Scientist: The target is an OmpR/PhoB-type domain-containing protein, possibly just one domain of it: MAARELCNTSARIQLTAIESLLINTLALSTERICSKQELIAGINKDPVAYSGLEMCLSRLQSKFRAAFDERLFRSVRNRGYCLVQDLKITH

The starting binder is a nanobody: QVQLVESGGGLVQPGGSLRLSCAASGSISSVNTMGWYRQAPGEQRESVASMDDGGSTNYADSVKGRFTISRDNAKNTVALQMNSLKPEDTAVYYCHALIDTGYDFGMYWGQGTQVTVSS

The predicted pose of the binder on its target:
Amino acid sequence: MAARELCNTSARIQLTAIESLLINTLALSTERICSKQELIAGINKDPVAYSGLEMCLSRLQSKFRAAFDERLFRSVRNRGYCLVQDLKITH
Amino acid sequence: QVQLVESGGGLVQPGGSLRLSCAASGSISSVNTMGWYRQAPGEQRESVASMDDGGSTNYADSVKGRFTISRDNAKNTVALQMNSLKPEDTAVYYCHALIDTGYDFGMYWGQGTQVTVSS
């Protein structure tokens, strides 16, 4: 279905469809690094027109921090963003 | 602690120019996108211009050709050159940046600077 989770033995968070696509796009990419444009394409949005990526990354990081007290994303200078955690999405 | 500080707002006549500046300071590992939003009274906040750390820019249609965003990555500053100002550009302008602090990652905002365009 549309809803997915990140979880460990202690906690779970629900992901929106866009959040799930972001995580999958990063997890499947080479070195787990994606440019802004690659992420926007991975969530099925037009890289030219869509302006919500940074807010989505920020909000998802906050949700992850609140549940797990850990980092989710890292900025990679001149390359984009990567996942810091070794993640599995559950359905 | 991360702090964004804007400067350069003010009162100007239609057709005039202003330059806004914003510096990010504090515990910063890297700064990704920097940019400007604005909010006029009774309106929703809107994106004006942004630039990523590789220099790619994005502008709102209403400001293209009149506003130019620039960055100094060594000083973590962003500037907005606003030319041919119109009364509809009157708003509070907010600097923002997506910042990796080494500990956390998120969007940071300045307190805003008023730009008023009137005769």

Where do they meet?

Colleague: All the structures and outcomes here are computed, not measured. Numbering runs sequentially along each chain, without an antibody scheme. The target site combines a helical face, including Glu54, Met55, Leu57, Ser58, Gln61 and Arg65, with strands and loops carrying Arg71, Phe73 through Asn78, and Tyr81. The binder's CDR3 spans both parts, CDR1 meets target Glu54, Ser75 and Tyr81, and CDR2 reaches target Asn78.

Scientist: What happens with tyrosine in place of Ser30, in CDR1?

Colleague: The serine only grazes target Ser75. Predicted affinity is much higher with tyrosine, and this variant becomes the reference, the design that later mutations build on. Tyr30 rests against target Ser75 and Arg77. That added surface probably outweighs the contacts lost elsewhere, including hydrogen bonds from binder Asn32 and Asp53.

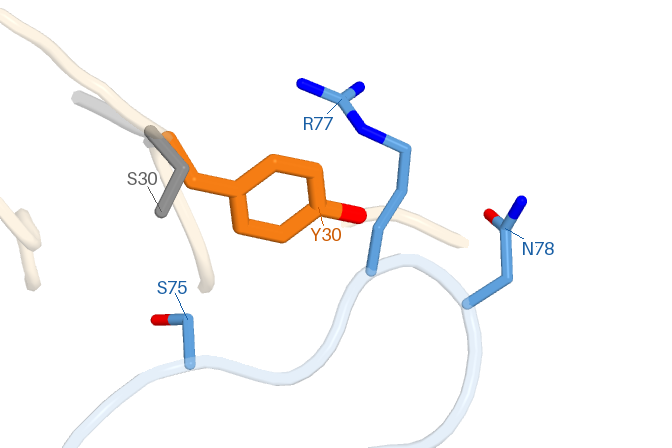
Tyrosine (orange) in place of Ser30 (gray), with target Ser75, Arg77 and Asn78 (blue). Only one of the repeated predictions is pictured each time, with dashes for its possible hydrogen bonds; a bond that most other predictions lack is treated as absent in the text.

Scientist: And tryptophan in place of Asp104, with histidine in place of Phe105?

Colleague: In CDR3, Asp104 forms a salt bridge with target Arg65, while Phe105 nestles among target Leu57, Gln61, Phe73, Arg74 and Tyr81. The pair is predicted to weaken binding greatly and is dropped. No reliable pose emerges. Losing the charge pair or putting a polar ring in a largely hydrophobic patch could be responsible, but the effects can't be separated.

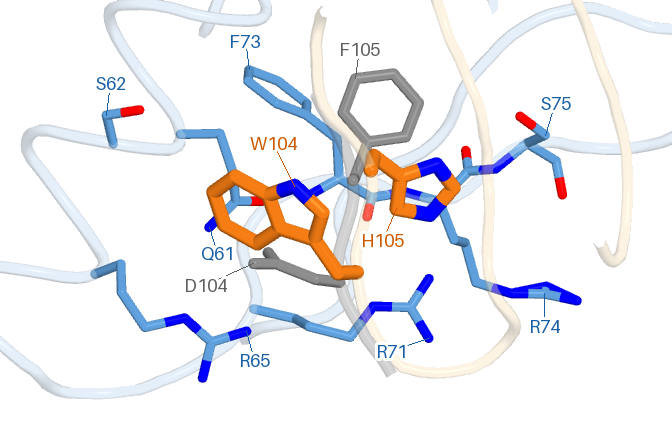
Tryptophan in place of Asp104 and histidine in place of Phe105, overlaid on the earlier pose near target Gln61, Arg65 and Phe73.

Scientist: What about glycine in place of Ser29?

Colleague: This CDR1 serine lightly brushes target Arg77. Predicted affinity is about the same, so the reference stands. Glycine makes no lasting contact, though binder Asn32 regains its hydrogen bond to target Tyr81. The serine side chain seems to contribute little.

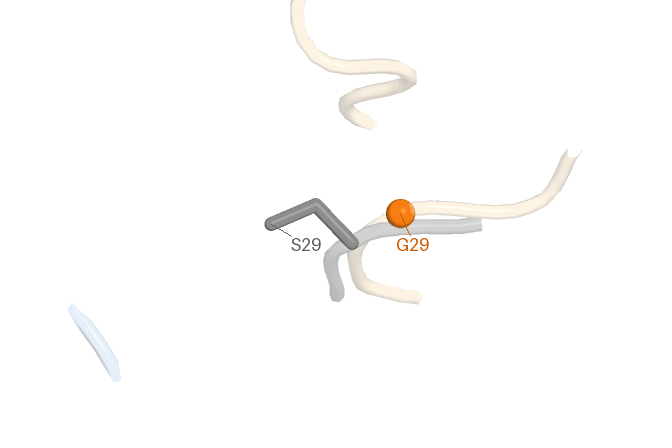
Glycine in place of Ser29, with no target residue near enough to draw.

Scientist: How does tyrosine in place of Phe105 fare?

Colleague: The phenylalanine sits in the patch around target Leu57, Phe73 and Tyr81. This variant scores below the reference. Tyr105 gains a hydrogen bond to target Ser75 but leaves Leu57, and binder Asp100 stops packing against Ser75. The hydroxyl may shift the ring out of its hydrophobic seat, a cost that new hydrogen bonds here and elsewhere don't repay.

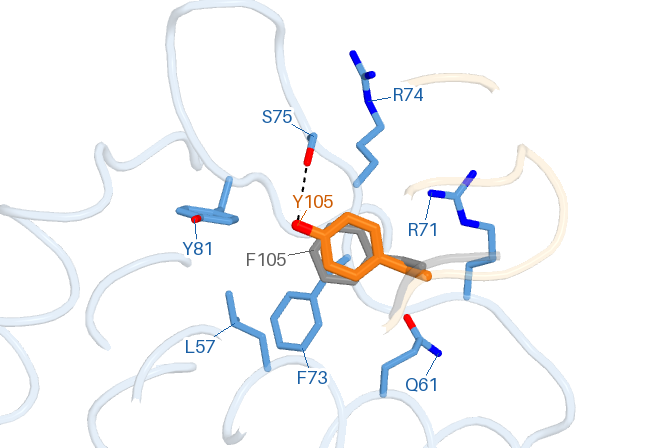
Tyrosine in place of Phe105, among target Leu57, Phe73, Ser75 and Tyr81.

Scientist: And alanine in place of Gly102?

Colleague: This CDR3 glycine hydrogen-bonds through its backbone to target Arg71. The mutation is predicted to improve binding and joins Tyr30 in the reference. Alanine itself hardly meets Arg71, but binder Asn32, Asp53 and Asp100 gain hydrogen bonds to target Tyr81, Asn78 and Ser75, respectively, while binder Asn58 loses one. Being less flexible than glycine, alanine may steady the loop.

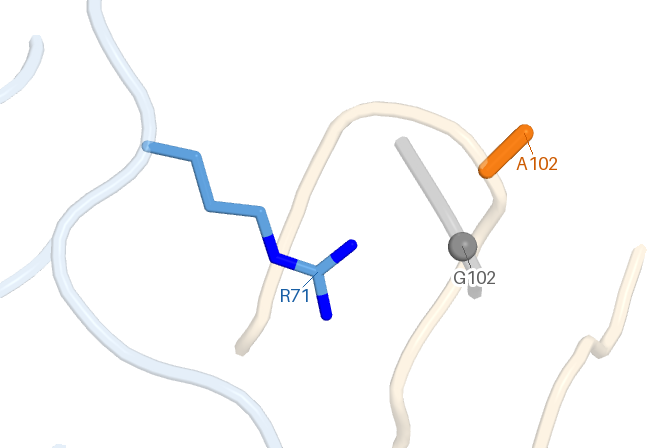
Alanine in place of Gly102, beside target Arg71.

Scientist: What of glutamine in place of Asn32, plus asparagine in place of Asp53?

Colleague: Asn32 in CDR1 hydrogen-bonds to target Ser75 and Tyr81, and Asp53 in CDR2 to the backbone of target Asn78. The combination is computed to be unfavorable. Those bonds all disappear, leaving Gln32 against Tyr81 and Asn53 without a steady partner. These polar contacts seem to need a precise fit, though either mutation could be to blame.

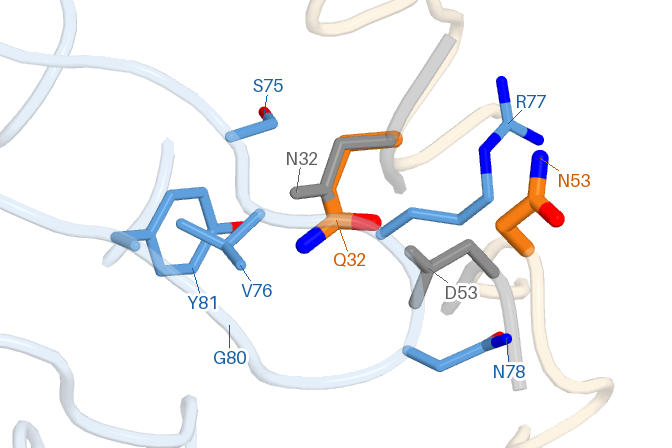
Glutamine in place of Asn32 and asparagine in place of Asp53, near target Ser75, Asn78 and Tyr81.

Scientist: What does methionine in place of Phe105 do?

Colleague: The ring contacts target Leu57, Gln61, Phe73, Arg74 and Tyr81. The variant scores level with the reference, which stays unchanged. Methionine still reaches Leu57, Phe73 and Tyr81, while binder Asp104 shifts its packing from target Arg65 to Gln61. Hydrophobic character apparently matters more here than aromaticity.

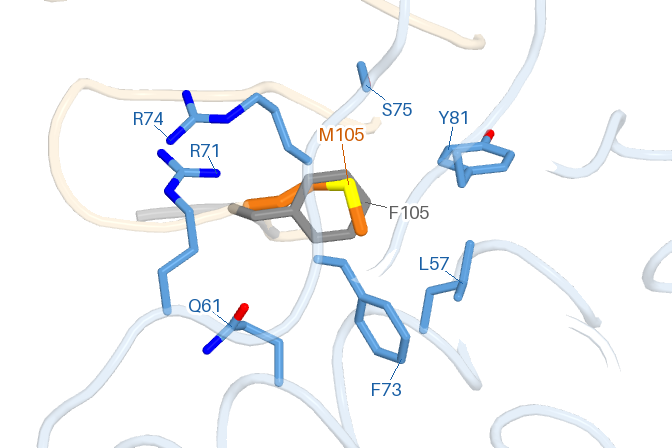
Methionine in place of Phe105, among target Leu57, Phe73 and Tyr81.

Scientist: And phenylalanine in place of Tyr103?

Colleague: This CDR3 tyrosine only skims target Arg71. Predicted binding is essentially unchanged, and tyrosine stays. Phe103 hydrogen-bonds to target Arg65 through its backbone, which needs no particular side chain, so the hydroxyl looks dispensable.

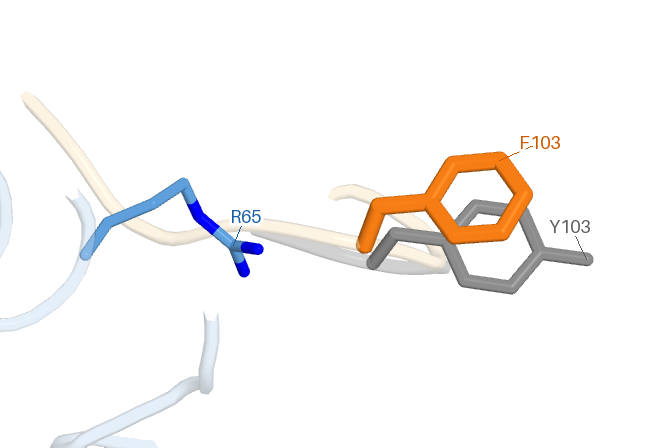
Phenylalanine in place of Tyr103, beside target Arg65.

Scientist: How about histidine in place of Tyr30?

Colleague: Tyr30 lies across target Ser75 and Arg77. Predicted affinity is lower with histidine. It packs against Arg77 and hydrogen-bonds to it, but gives up Ser75. The smaller, more polar ring probably covers this surface less well.

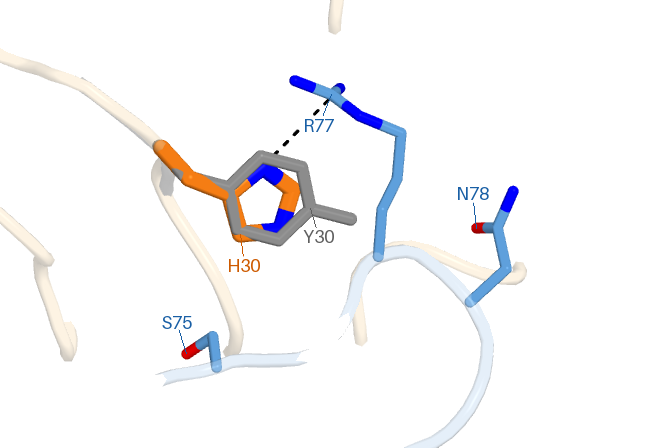
Histidine in place of Tyr30, near target Ser75, Arg77 and Asn78.

Scientist: And phenylalanine in place of Thr33?

Colleague: Thr33 in CDR1 touches and hydrogen-bonds to target Glu54. The mutation is computed to be neutral and isn't kept. The ring retains the packing without the bond. Binder Asp52 gains a salt bridge to target Lys36, while binder Asp53 loses its bond to target Asn78, so gains and losses may cancel.

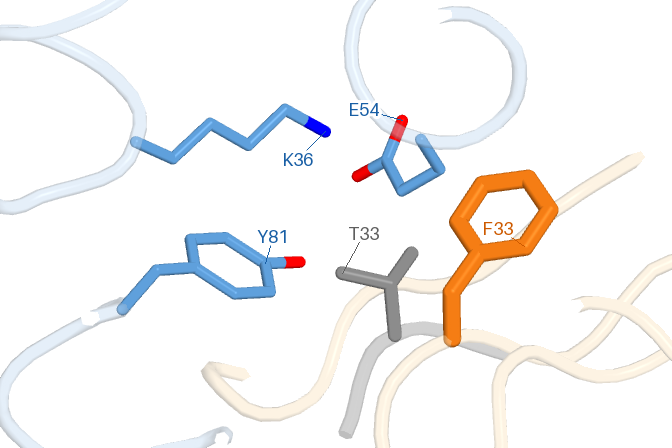
Phenylalanine in place of Thr33, near target Lys36, Glu54 and Tyr81.

Scientist: What happens with threonine in place of Tyr30?

Colleague: The tyrosine covers both Ser75 and Arg77 on the target. Threonine is predicted to impair binding. It keeps only the Ser75 contact, presumably because it is too short to span both.

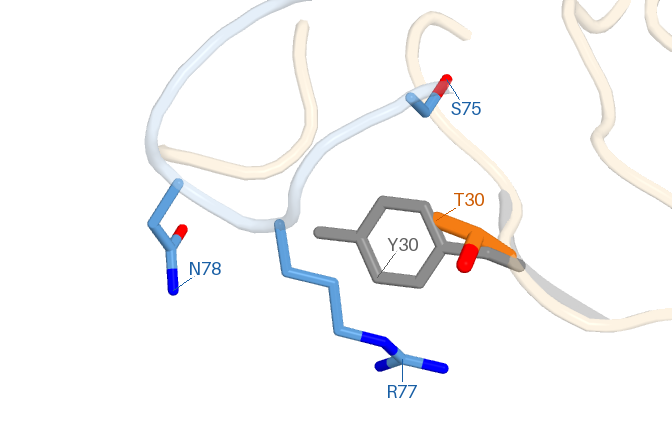
Threonine in place of Tyr30, near target Ser75, Arg77 and Asn78.

Scientist: And tyrosine in place of Met107?

Colleague: This CDR3 methionine leans on target Glu54, and its backbone hydrogen-bonds to target Ser58. The variant scores far below the reference. Yet tyrosine keeps those contacts and adds packing with target Met55 and Ser58, so the contacts don't explain the result. A bulky, rigid ring might fit poorly against the helix.

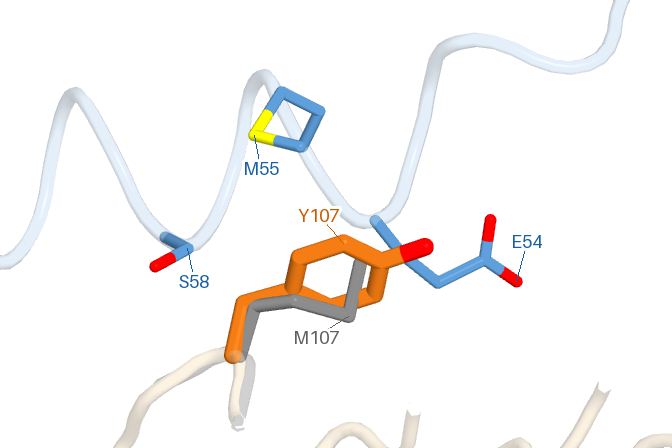
Tyrosine in place of Met107, beside target Glu54, Met55 and Ser58.

Scientist: What about phenylalanine in place of Asp100?

Colleague: Asp100 in CDR3 makes a salt bridge with target Arg71 and hydrogen-bonds to both the backbone and side chain of target Ser75. Predicted affinity is much lower, and the variant can't be placed with confidence. Phenylalanine offers neither the charge nor the hydrogen-bonding oxygens, so it probably removes an anchor.

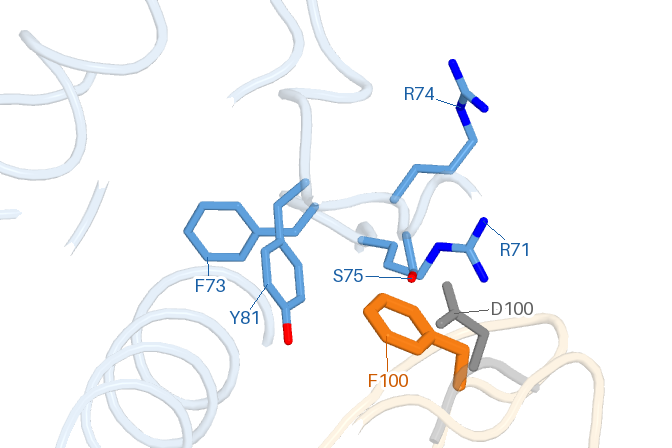
Phenylalanine in place of Asp100, with target Arg71, Phe73 and Ser75.

Scientist: What about methionine in place of Phe105, together with leucine in place of Gly106?

Colleague: Phe105 occupies the hydrophobic patch, and its CDR3 neighbor Gly106 scarcely reaches target Ser58. The pair is predicted to strengthen binding, and both enter the reference. Met105 contacts target Leu57, Phe73, Arg74, Ser75 and Tyr81, while Leu106 settles against target Ser58 and Gln61. Binder Asp104 gains a hydrogen bond to Gln61, though some other contacts are lost. Since methionine alone is neutral, leucine probably supplies the gain by covering more of the helix, perhaps with methionine's help.

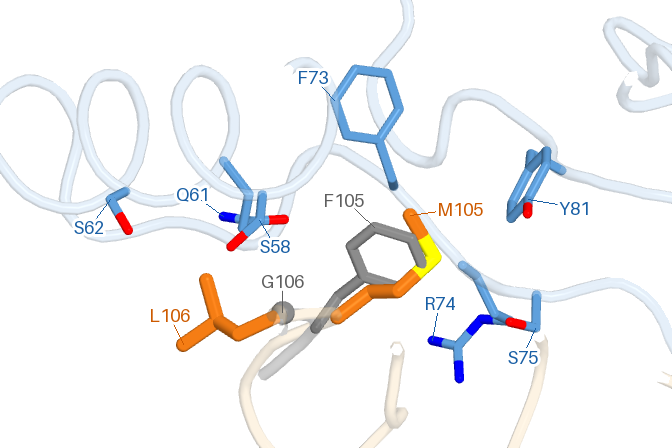
Methionine in place of Phe105 and leucine in place of Gly106, near target Ser58, Gln61, Phe73 and Tyr81.

Scientist: And phenylalanine in place of Leu98, with histidine in place of Tyr103?

Colleague: In CDR3, Leu98 rests on target Glu54 and Tyr81, and the Tyr103 backbone now bonds to target Arg65. Together the mutations are computed to be unfavorable. His103 keeps that bond. Phe98 additionally reaches target Leu57 and Ser58, while binder Met105 loses Leu57. The ring may crowd the methionine, although histidine could also contribute.

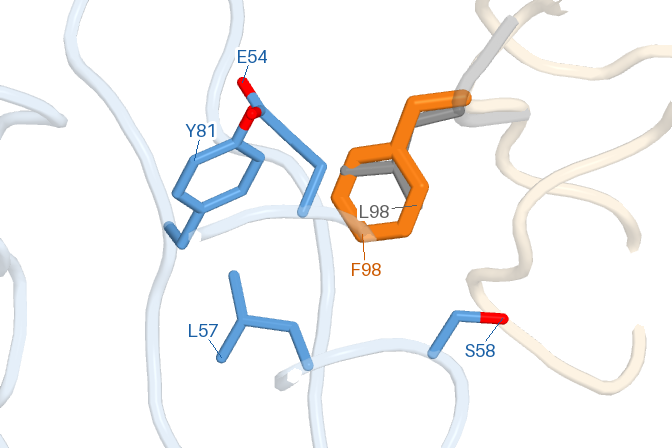
Phenylalanine in place of Leu98, among target Glu54, Leu57, Ser58 and Tyr81.

Scientist: How do serine in place of Gly54 and aspartate in place of Met107 fare?

Colleague: Binder Gly54, in CDR2, just brushes target Asn78, while Met107 meets target Glu54 and Ser58. Predicted affinity hardly moves, and neither is kept. Ser54 remains peripheral. Asp107 trades Glu54 for packing on target Met55 and Ser58, keeping the backbone bond and adding a side-chain bond to Ser58. That may offset the loss of methionine, though neither mutation is isolated.

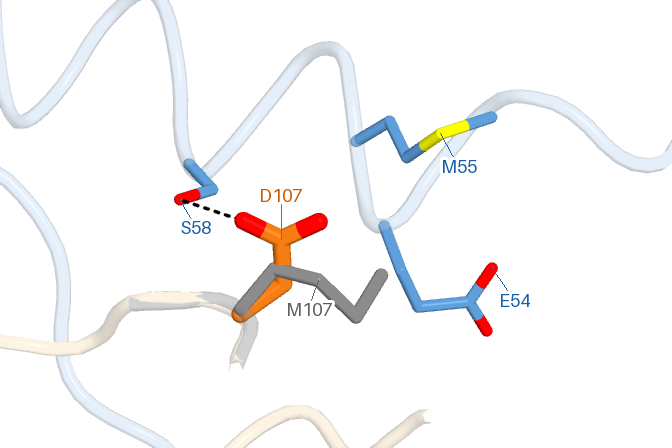
Aspartate in place of Met107, beside target Glu54, Met55 and Ser58.

Scientist: What does methionine in place of Tyr30 do?

Colleague: The tyrosine still spans target Ser75 and Arg77. This variant scores about even with the reference, so Tyr30 stays. Methionine also touches both, unlike serine, histidine or threonine, suggesting that covering the two matters more than having a ring.

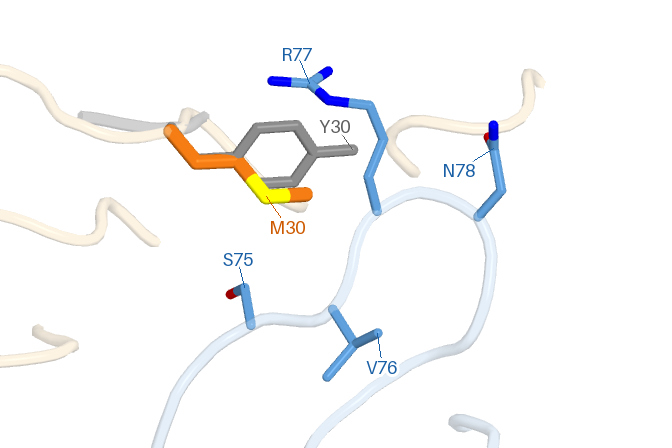
Methionine in place of Tyr30, near target Ser75, Val76, Arg77 and Asn78.

Scientist: And tyrosine in place of the binder's Asn58?

Colleague: This CDR2 residue has only glancing contact with target Pro47 and Val48. Predicted binding is much the same, and asparagine stays. Tyrosine lies against target Ser51, and binder Asn32 and Tyr37 gain contacts. The extra packing may be too peripheral to matter.

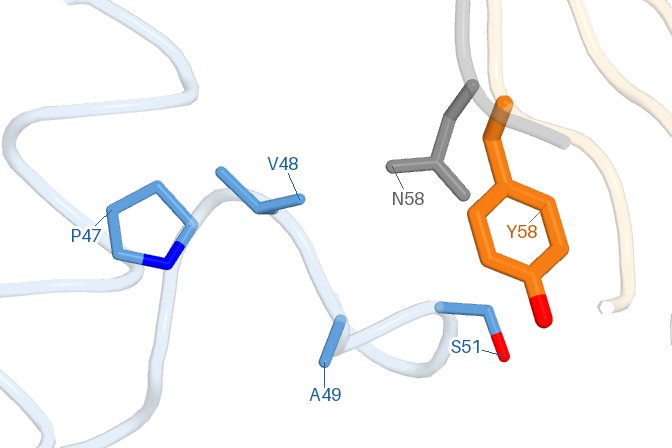
Tyrosine in place of binder Asn58, near target Pro47, Val48 and Ser51.

Scientist: Which design comes out best overall?

Colleague: The one carrying Tyr30, Ala102, Met105 and Leu106. Its predicted affinity is much higher than the starting design's, and its interface is modelled with confidence: QVQLVESGGGLVQPGGSLRLSCAASGSISYVNTMGWYRQAPGEQRESVASMDDGGSTNYADSVKGRFTISRDNAKNTVALQMNSLKPEDTAVYYCHALIDTAYDMLMYWGQGTQVTVSS

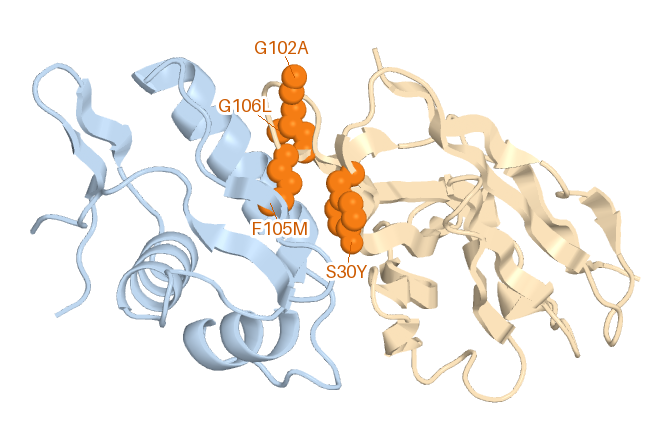
The final complex, with the target pale blue, the binder pale orange and side chains that differ from the start as orange spheres.

Scientist: So what does this target want from a binder?

Colleague: The predictions favor a CDR3 that combines acidic anchors with hydrophobic packing. Binder Asp100 pairs with target Arg71 and Ser75, and binder Asp104 with target Arg65 and Gln61. Position 105 suits phenylalanine or methionine against target Leu57, Phe73 and Tyr81. Leucine at 106, seen only alongside Met105, covers the helix, and alanine is preferred to glycine at 102.

Outside CDR3, they favor tyrosine or methionine at binder position 30, spanning target Ser75 and Arg77, and keeping the hydrogen-bonding pair of binder Asn32 and Asp53. Binder positions 29, 33, 58 and 103 each tolerate the single mutation tried.

They argue against short side chains or histidine at 30, phenylalanine at 100, and tyrosine at 105 or 107. Trp104 with His105, and Phe98 with His103, are disfavored as pairs. Extra contacts alone don't ensure higher predicted affinity, so favor side chains that add coverage while leaving the acidic anchors and hydrophobic packing intact.